# Side-chain replacements in a minibinder against plasmid maintenance system killer

The target, plasmid maintenance system killer from Burkholderiaceae: MIRSLSDKTTAAIYCGQSVHTLPAHIQADALRKLAILDAASSLPDMVAPPANRLEPVLGKRRGHWRVRIKGPWHLCFRFINGEAWDVGIAEYEE

The starting binder, 84 residues long: SKKEFEKDANEVIKPYINAIVKDPKLKGVKPEDIVVEVKKNGKDYKLSVRMKKPSKFDKELKKIALETFGQYEDAFENVYDKHN

The predicted pose of the binder on its target:
């Protein structure tokens, strides 16, 4: 269950709005992935489907996890006691 | 340097893989069947774990790697901190 979002762009997508700050072609996929995260009760729930590519993040965002939306776009979040915190859409190089 | 980073990361990756394959749910999986990578990804690094070839163990490997990661998180972060 998502308990907080890290930024206004992610919040707008979560509410079903379109935003100009993201490529148009990823926004439906981003909303779909947010819905999957919101429905998760444990971190292993995000292991499937394999396209999620659930991975831990090291370094400055240590303690965060990421799942793939589409291409270089990912959700980055903390997952604590069945809840997702600081959920944000981020672009990563691959 | 990139070569020094990879050497230091491998010193953590090897025992991490060995811990993963000890799980009885992965009976028959050998260390050489698994790829673990730590790669720069923007301002962060990502750690990825996968089978070299598609396998019936793909989902279970991911779960066990996640469960095992906590014991090795500090070691991986020390490698990051040394090189950053």
């Amino acid at each position: 269950m998502i308990r907080s979002l890290s930024d206004k762009t992610t919040a707008a997508i979560y509410c079903g709005q379109s935003v100009h700050t993201l490529p148009a072609h990823i926004q439906a996929d981003a909303l779909r992935k947010l819905a999957i995260l919101d429905a998760a009760s444990s971190l292993p729930d995000m292991v499937a489907p394999p396209a999620n590519r659930l991975e831990p993040v090291l370094g400055k965002r240590r303690g965060h996890w990421r799942v793939r939306i589409k291409g270089p776009w990912h959700l980055c979040f903390r997952f604590i006691n069945g809840e997702a915190w600081d959920v944000g859409i981020a672009e990563y190089e691959e | 340097s990139k070569k020094e980073f990879e050497k230091d990361a491998n010193e953590v990756i090897k025992p991490y893989i060995n811990a993963i394959v000890k799980d009885p749910k992965l009976k028959g999986v050998k260390p050489e069947d698994i790829v673990v990578e730590v790669k720069k990804n923007g301002k962060d690094y990502k750690l990825s774990v996968r089978m070299k070839k598609p396998s019936k163990f793909d989902k279970e490997l991911k779960k066990i790697a996640l469960e095992t990661f906590g014991q090795y998180e500090d070691a991986f972060e020390n490698v990051y901190d040394k090189h950053n």

The site centres on a target strand running from Glu55 to Leu58, which pairs with the backbone of Tyr45 and Leu47 in the binder's second strand. On one side, the binder's strands meet target Arg66 and Tyr92. On the other, its second helix runs past target Val47 and Trp65 to the loop from Gly59 to Arg62.

All structures and outcomes here are computed, and none has experimental backing. Each step makes replacements in the parent, the best binder so far.

## L47I + L66I + E77A

This variant is predicted to engage the target less tightly than the parent does. In the parent, Leu47 rests on target Pro56, Leu66 lies against target Leu54 and Trp65, and Glu77 bonds to target Gly59 and Arg62. The variant cannot be placed reliably on the target, so the responsible replacement is unknown.

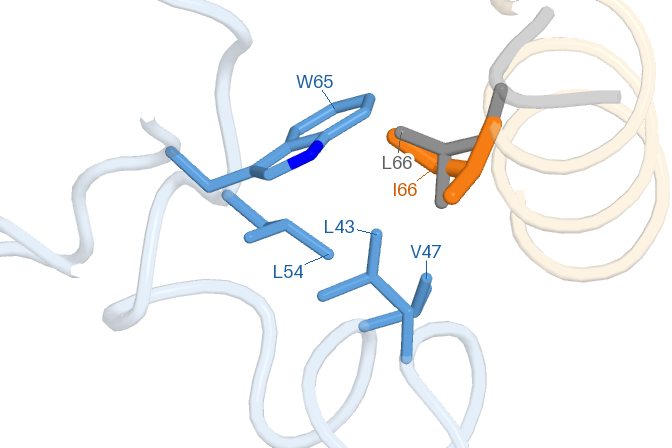
L66I beside target Leu43, Val47, Leu54 and Trp65, with the old side chain gray, the new one orange and target residues blue. Here and below, any dashes link polar atoms that lie close in one sampled model; the text follows the consensus of the predictions, so the two can differ.

## K59G

The modelled complex is likely about as tight as the parent's. Lys59, in the binder's second helix, only grazes target Val47 and Ala48, and glycine still brushes Val47. The side chain appears to contribute little, and the parent is kept.

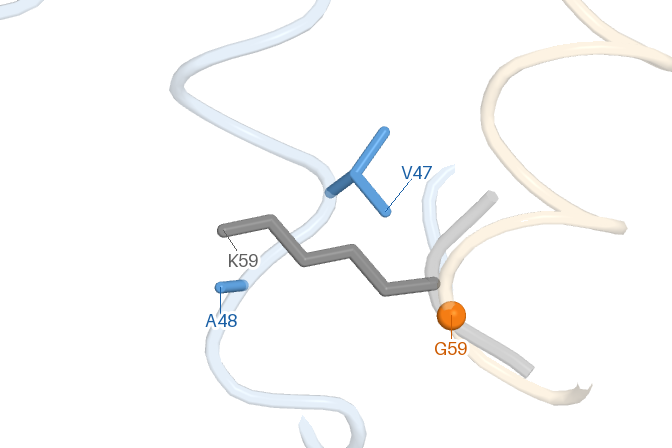
K59G beside target Val47 and Ala48.

## K46F

This replacement greatly strengthens the predicted association. Binder Lys46 forms a salt bridge with target Glu94 but sits near the like charges of target Arg53 and Arg66. Phenylalanine gives up the bridge and lies against target Val57, Arg66 and Tyr92, so the gain plausibly combines relief from repulsion with burial of nonpolar surface.

Meanwhile, target Arg62 exchanges its salt bridges with binder Glu77 and Asp81 for others with Glu73 and Asp74. This variant becomes the parent.

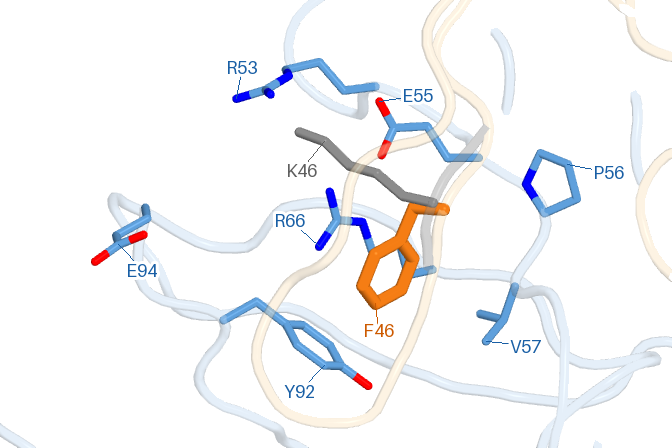
K46F among target Arg53, Val57, Arg66, Tyr92 and Glu94.

## E77Q

The binder bearing E77Q is expected to engage the target about as tightly as the parent does. Glutamine preserves the hydrogen bond to the backbone of target Gly59 and the contact with target Arg62. The charge at 77 seems dispensable, perhaps because other binder acids now pair with that arginine. The parent stays.

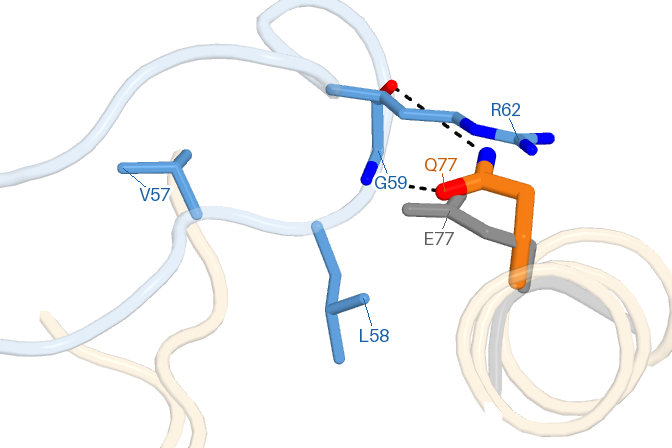
E77Q beside target Leu58, Gly59 and Arg62.

## E73D

The computed complex is likely looser than the parent's. Binder Glu73 both lies against target Arg62 and forms a salt bridge with it. Aspartate, one methylene shorter, keeps only the bridge, which suggests that reach matters even when charge is conserved.

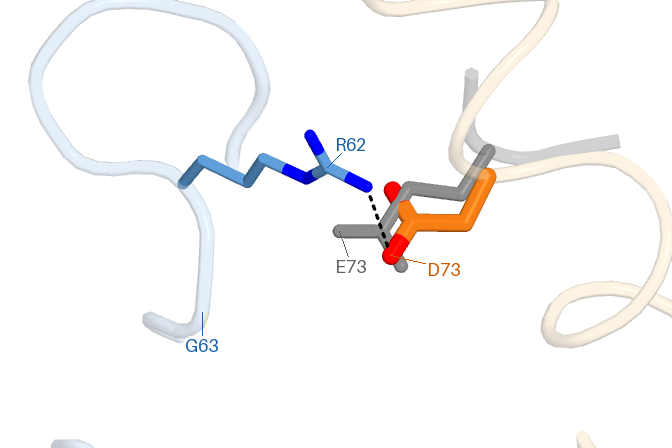
E73D beside target Arg62 and Gly63.

## F46E + E73Q + Y80V

Together these replacements weaken the predicted association. Binder Glu46 pairs with target Arg66, but loses target Val57 and approaches the like charge of Glu55. Binder Gln73 gives up the bridge to target Arg62, while position 80 shifts from target Gly59 to Leu58. Either charge change could be costly, and their effects cannot be separated.

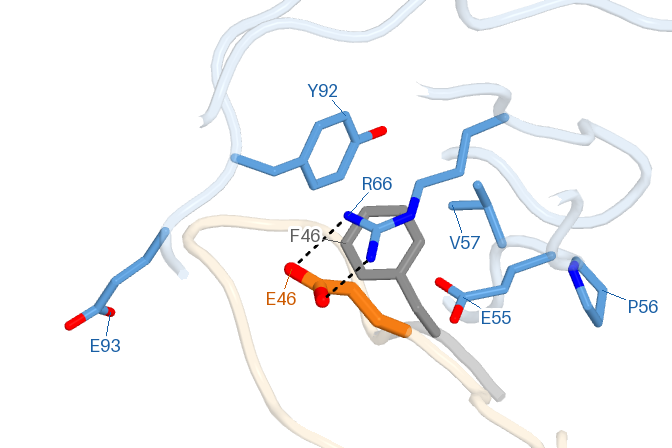
F46E among target Glu55, Val57, Arg66 and Tyr92.

## K39R + L66R

This binder is predicted to engage the target far less tightly than the parent does. Its Arg39 loses the salt bridge to target Glu55 yet remains near positive target Arg66. On the binder helix, arginine replaces a leucine that covers target Leu43, Pro44 and Trp65, and touches Leu54 and Trp65 instead. Neighbouring contacts with target Val47 disappear, as though a long, charged side chain fits this nonpolar patch poorly.

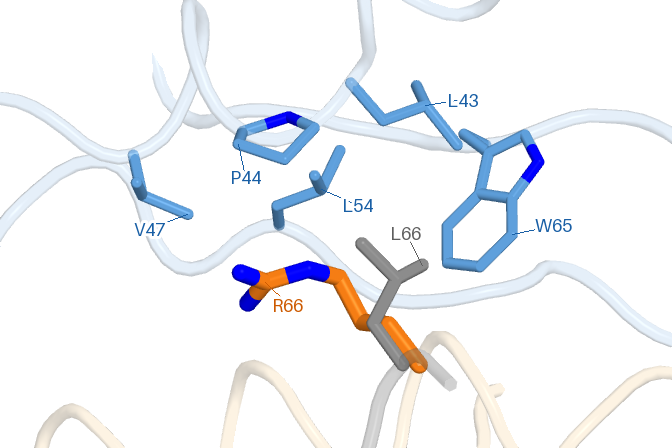
L66R among target Leu43, Pro44, Leu54 and Trp65.

## D44V + E77D

The modelled complex is likely much looser than the parent's. Binder Asp44 makes a salt bridge with target Arg61 and a hydrogen bond with target Tyr92, neither of which valine can supply. Binder Asp77 loses contact with target Leu58 but retains the bond to Gly59 and gains a bridge to Arg62. Position 44 is thus the likelier cause, though it is not isolated.

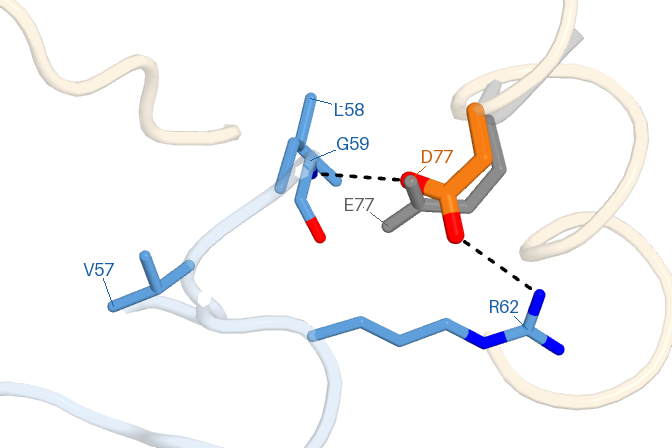
E77D beside target Leu58, Gly59 and Arg62.

## S48D + K63L

Relative to the parent, this pair weakens the computed association. Binder Ser48 hydrogen-bonds to target Glu55, whereas aspartate sets a like charge beside it while pairing with target Arg53. Binder Leu63 adds contact with target Pro44, and target Arg62 returns to binder Glu77 and Asp81. The repulsion or this rearrangement may outweigh the added contacts.

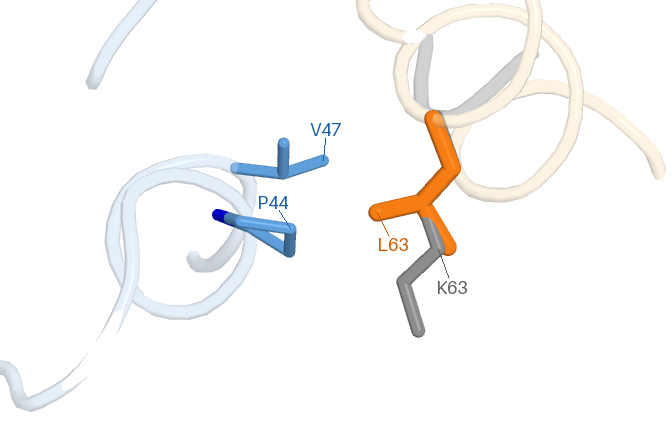
K63L beside target Pro44 and Val47.

## Y45I + E77R + Y80E

This variant is expected to hold the target far less tightly than the parent does. All three original residues meet target Leu58 or Gly59, where the paired strand enters the loop. Arginine at binder position 77 might repel target Arg62, but no dependable bound structure emerges to support that explanation.

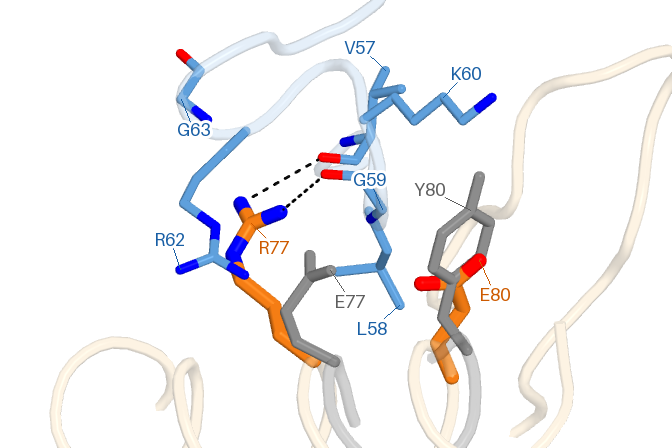
E77R + Y80E beside target Leu58, Gly59, Lys60 and Arg62.

## K39Y + N41E + F46V

The predicted complex is much looser than the parent's. Binder Tyr39 trades a salt bridge with target Glu55 for a hydrogen bond. Binder Glu41 pairs with target Arg66 but loses the bond to the backbone of target Glu93. Binder Val46 reaches neither target Val57 nor Tyr92, so it may be too small, although any of the three could contribute.

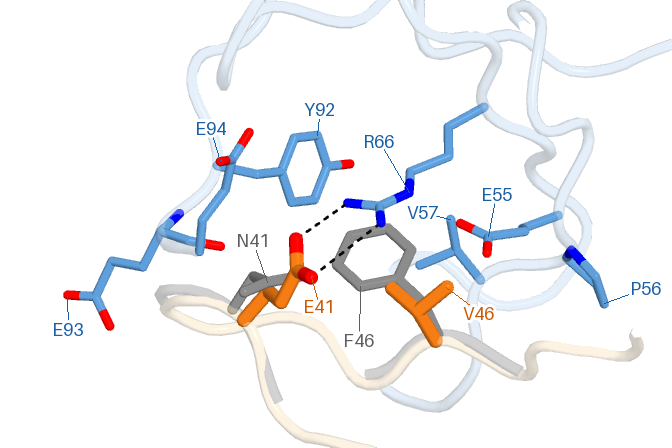
N41E + F46V among target Val57, Arg66, Tyr92 and Glu93.

## N41V + E73D + E77K

These replacements greatly weaken the modelled association. Binder Val41 still touches target Tyr92 but cannot reproduce asparagine's hydrogen bonds to target Arg66 and Glu93. Binder Lys77 loses the bond to target Gly59 and brings positive charge toward Arg62. Binder Asp73 keeps both interactions with that arginine here, though it is unfavourable alone.

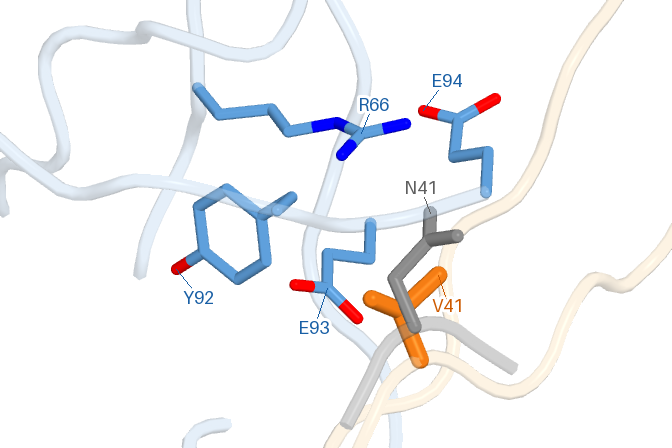
N41V beside target Arg66, Tyr92 and Glu93.

## F46E + L47R + F69Y

This binder is predicted to engage the target much less tightly than the parent does. The parent's Phe46 covers target Val57, while its Leu47 and Phe69 meet at target Pro56. Two charges and a hydroxyl may be costly to bury along this strand, but the variant's placement is too uncertain to show it.

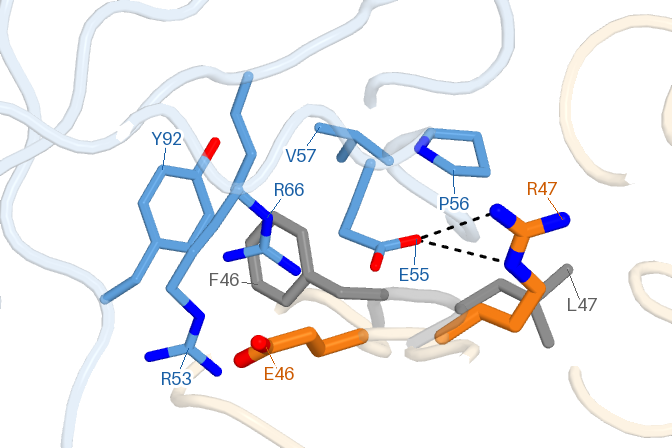
F46E + L47R among target Glu55, Pro56, Val57 and Arg66.

## D44I + K59M + K62V

The computed complex is likely far looser than the parent's. Binder Met59 adds contact with target Pro50, and binder Val62 maintains contact with target Val47. Binder Ile44, however, forfeits the polar bonds to target Arg61 and Tyr92. As with valine there, nonpolar contact seems a poor substitute for the carboxylate.

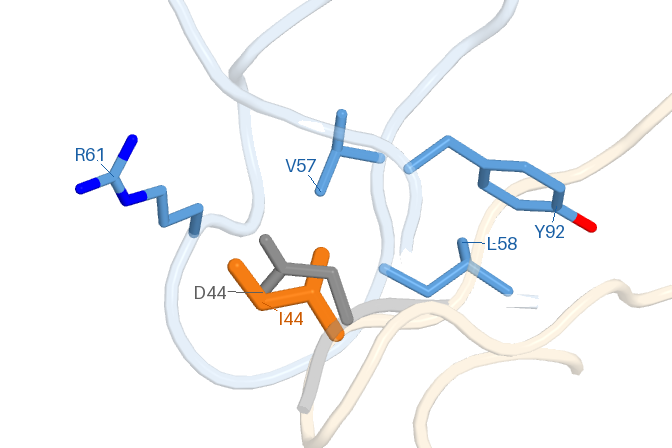
D44I beside target Val57, Arg61 and Tyr92.

## Y45K + E77M

This pair sharply weakens the predicted association. Binder Lys45 preserves the backbone pairing with target Leu58, while binder Met77 lies along the target loop without hydrogen-bonding to Gly59. That missing bond may contribute, but the contacts do not fully explain so large a decline.

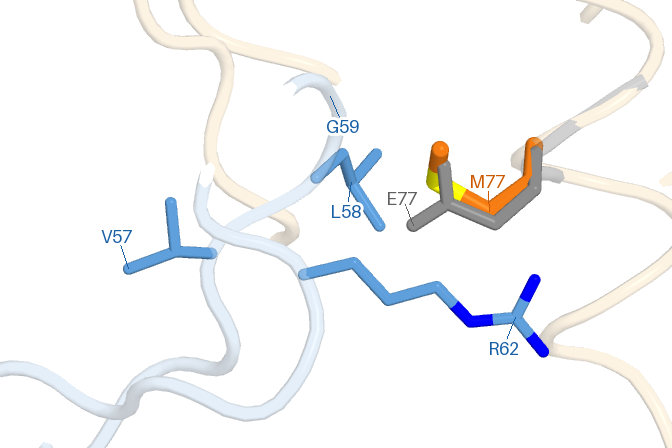
E77M beside target Leu58, Gly59 and Arg62.

## F46I + Y80V

The binder bearing this pair is expected to engage the target more tightly than the parent does. Its Ile46 retains contact with target Val57, Arg66 and Tyr92 and adds Glu55, so an aromatic ring appears unnecessary. Binder Val80 meets target Leu58 where tyrosine meets Gly59, and binder Phe69 gains contact with target Trp65.

Some contacts lapse, including that of binder Phe76 with target Leu58. Better nonpolar fit is a plausible explanation, though neither replacement earns sole credit. Both are carried forward.

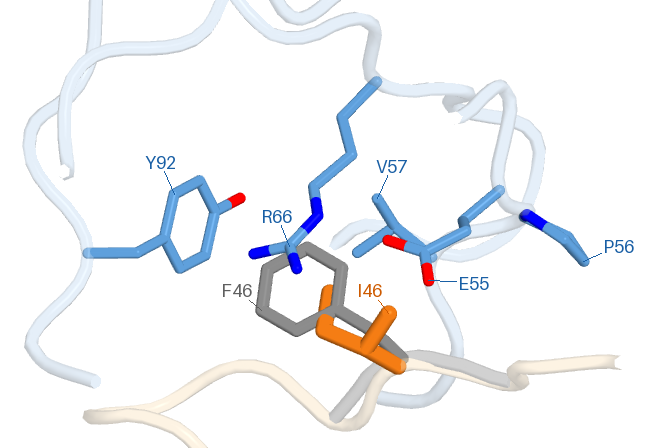
F46I among target Glu55, Val57, Arg66 and Tyr92.

## Y45L + E77S

The modelled complex is likely much looser than the parent's. Binder Leu45 keeps its backbone bond but loses tyrosine's packing against target Leu58. The short binder Ser77 touches target Arg62 but reaches neither Leu58 nor Gly59. Both changes probably loosen the hold on the same stretch of target.

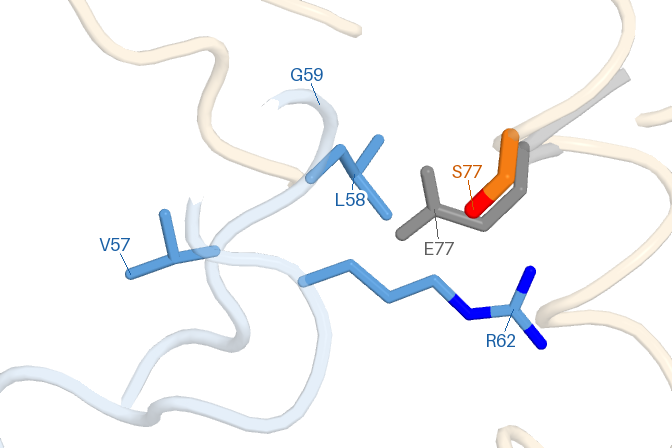
E77S beside target Leu58, Gly59 and Arg62.

## L66T + E77Q + V80I

Relative to the parent, these replacements strengthen the predicted association. Binder Thr66 stays against target Leu43 and Trp65, binder Gln77 keeps the bond to target Gly59, and binder Ile80 offers target Leu58 a larger nonpolar side chain.

Binder Lys43 and Asp44 gain hydrogen bonds to the target backbone at Lys60 and Arg61. These may outweigh losses elsewhere, including the bridge from binder Glu73 to target Arg62. E77Q alone changes little in an earlier parent, and the gain cannot be assigned to one replacement. All three enter the parent.

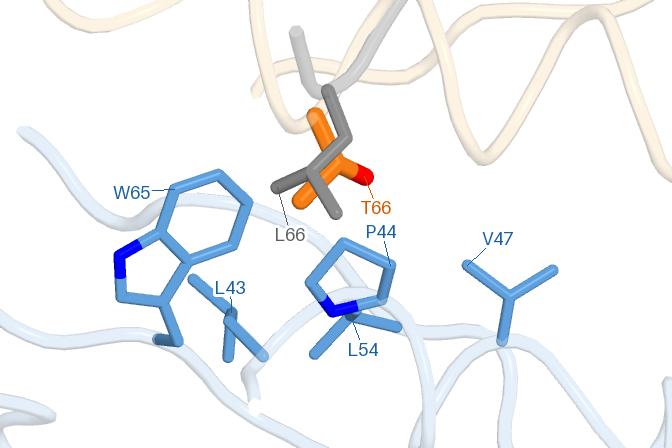
L66T among target Leu43, Pro44 and Trp65.

## D44E + I46E

This variant is predicted to engage the target far less tightly than the parent does. Binder Glu44 preserves most of aspartate's interactions but loses the bond to the backbone of target Arg61. Binder Glu46 bridges to target Arg66, yet leaves Val57 and Tyr92 and sits near negative Glu55. Again, an ion pair seems not to repay the lost packing.

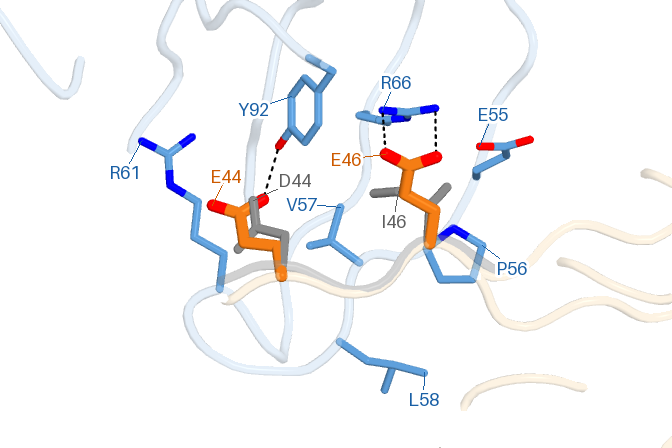
D44E + I46E among target Glu55, Val57, Arg61, Arg66 and Tyr92.

## K46I + L66T + E77Q + Y80I

The best design carries these four replacements relative to the start and is predicted to bind far more tightly, with a confidently modelled interface.

Its sequence: SKKEFEKDANEVIKPYINAIVKDPKLKGVKPEDIVVEVKKNGKDYILSVRMKKPSKFDKELKKIATETFGQYEDAFQNVIDKHN

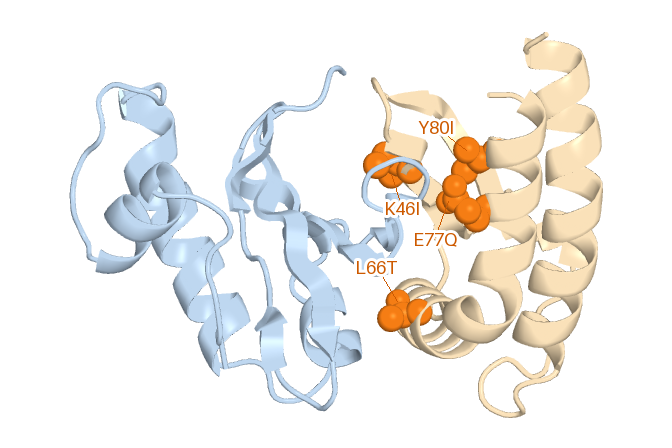
The whole final complex, with the target pale blue, the binder pale orange and side chains that differ from the start as orange spheres.

## What the target wants from a binder

The predictions favour a binder strand paired with target Pro56 and Leu58 through Leu47 and Tyr45. The clearest preference is at binder position 46, for a nonpolar side chain, such as phenylalanine or isoleucine, large enough to span target Val57, Arg66 and Tyr92. Nearby, they favour short polar groups: binder Asp44 for target Arg61 and Tyr92, and binder Asn41 for the backbone of target Glu93.

Along the binder helix, the favoured design sets Phe69 and Ile80 against target Leu58, and an uncharged residue at 66 against target Leu43 and Trp65. Glutamate or glutamine suits position 77, bonding to the backbone of target Gly59, and glutamate is preferred to aspartate at 73.

The predictions argue against either charge at binder position 46, nonpolar residues at 44, positive charge at 66 or 77, and replacement of Tyr45. Most of these cautions rest on combined replacements and are less certain than the preference at 46.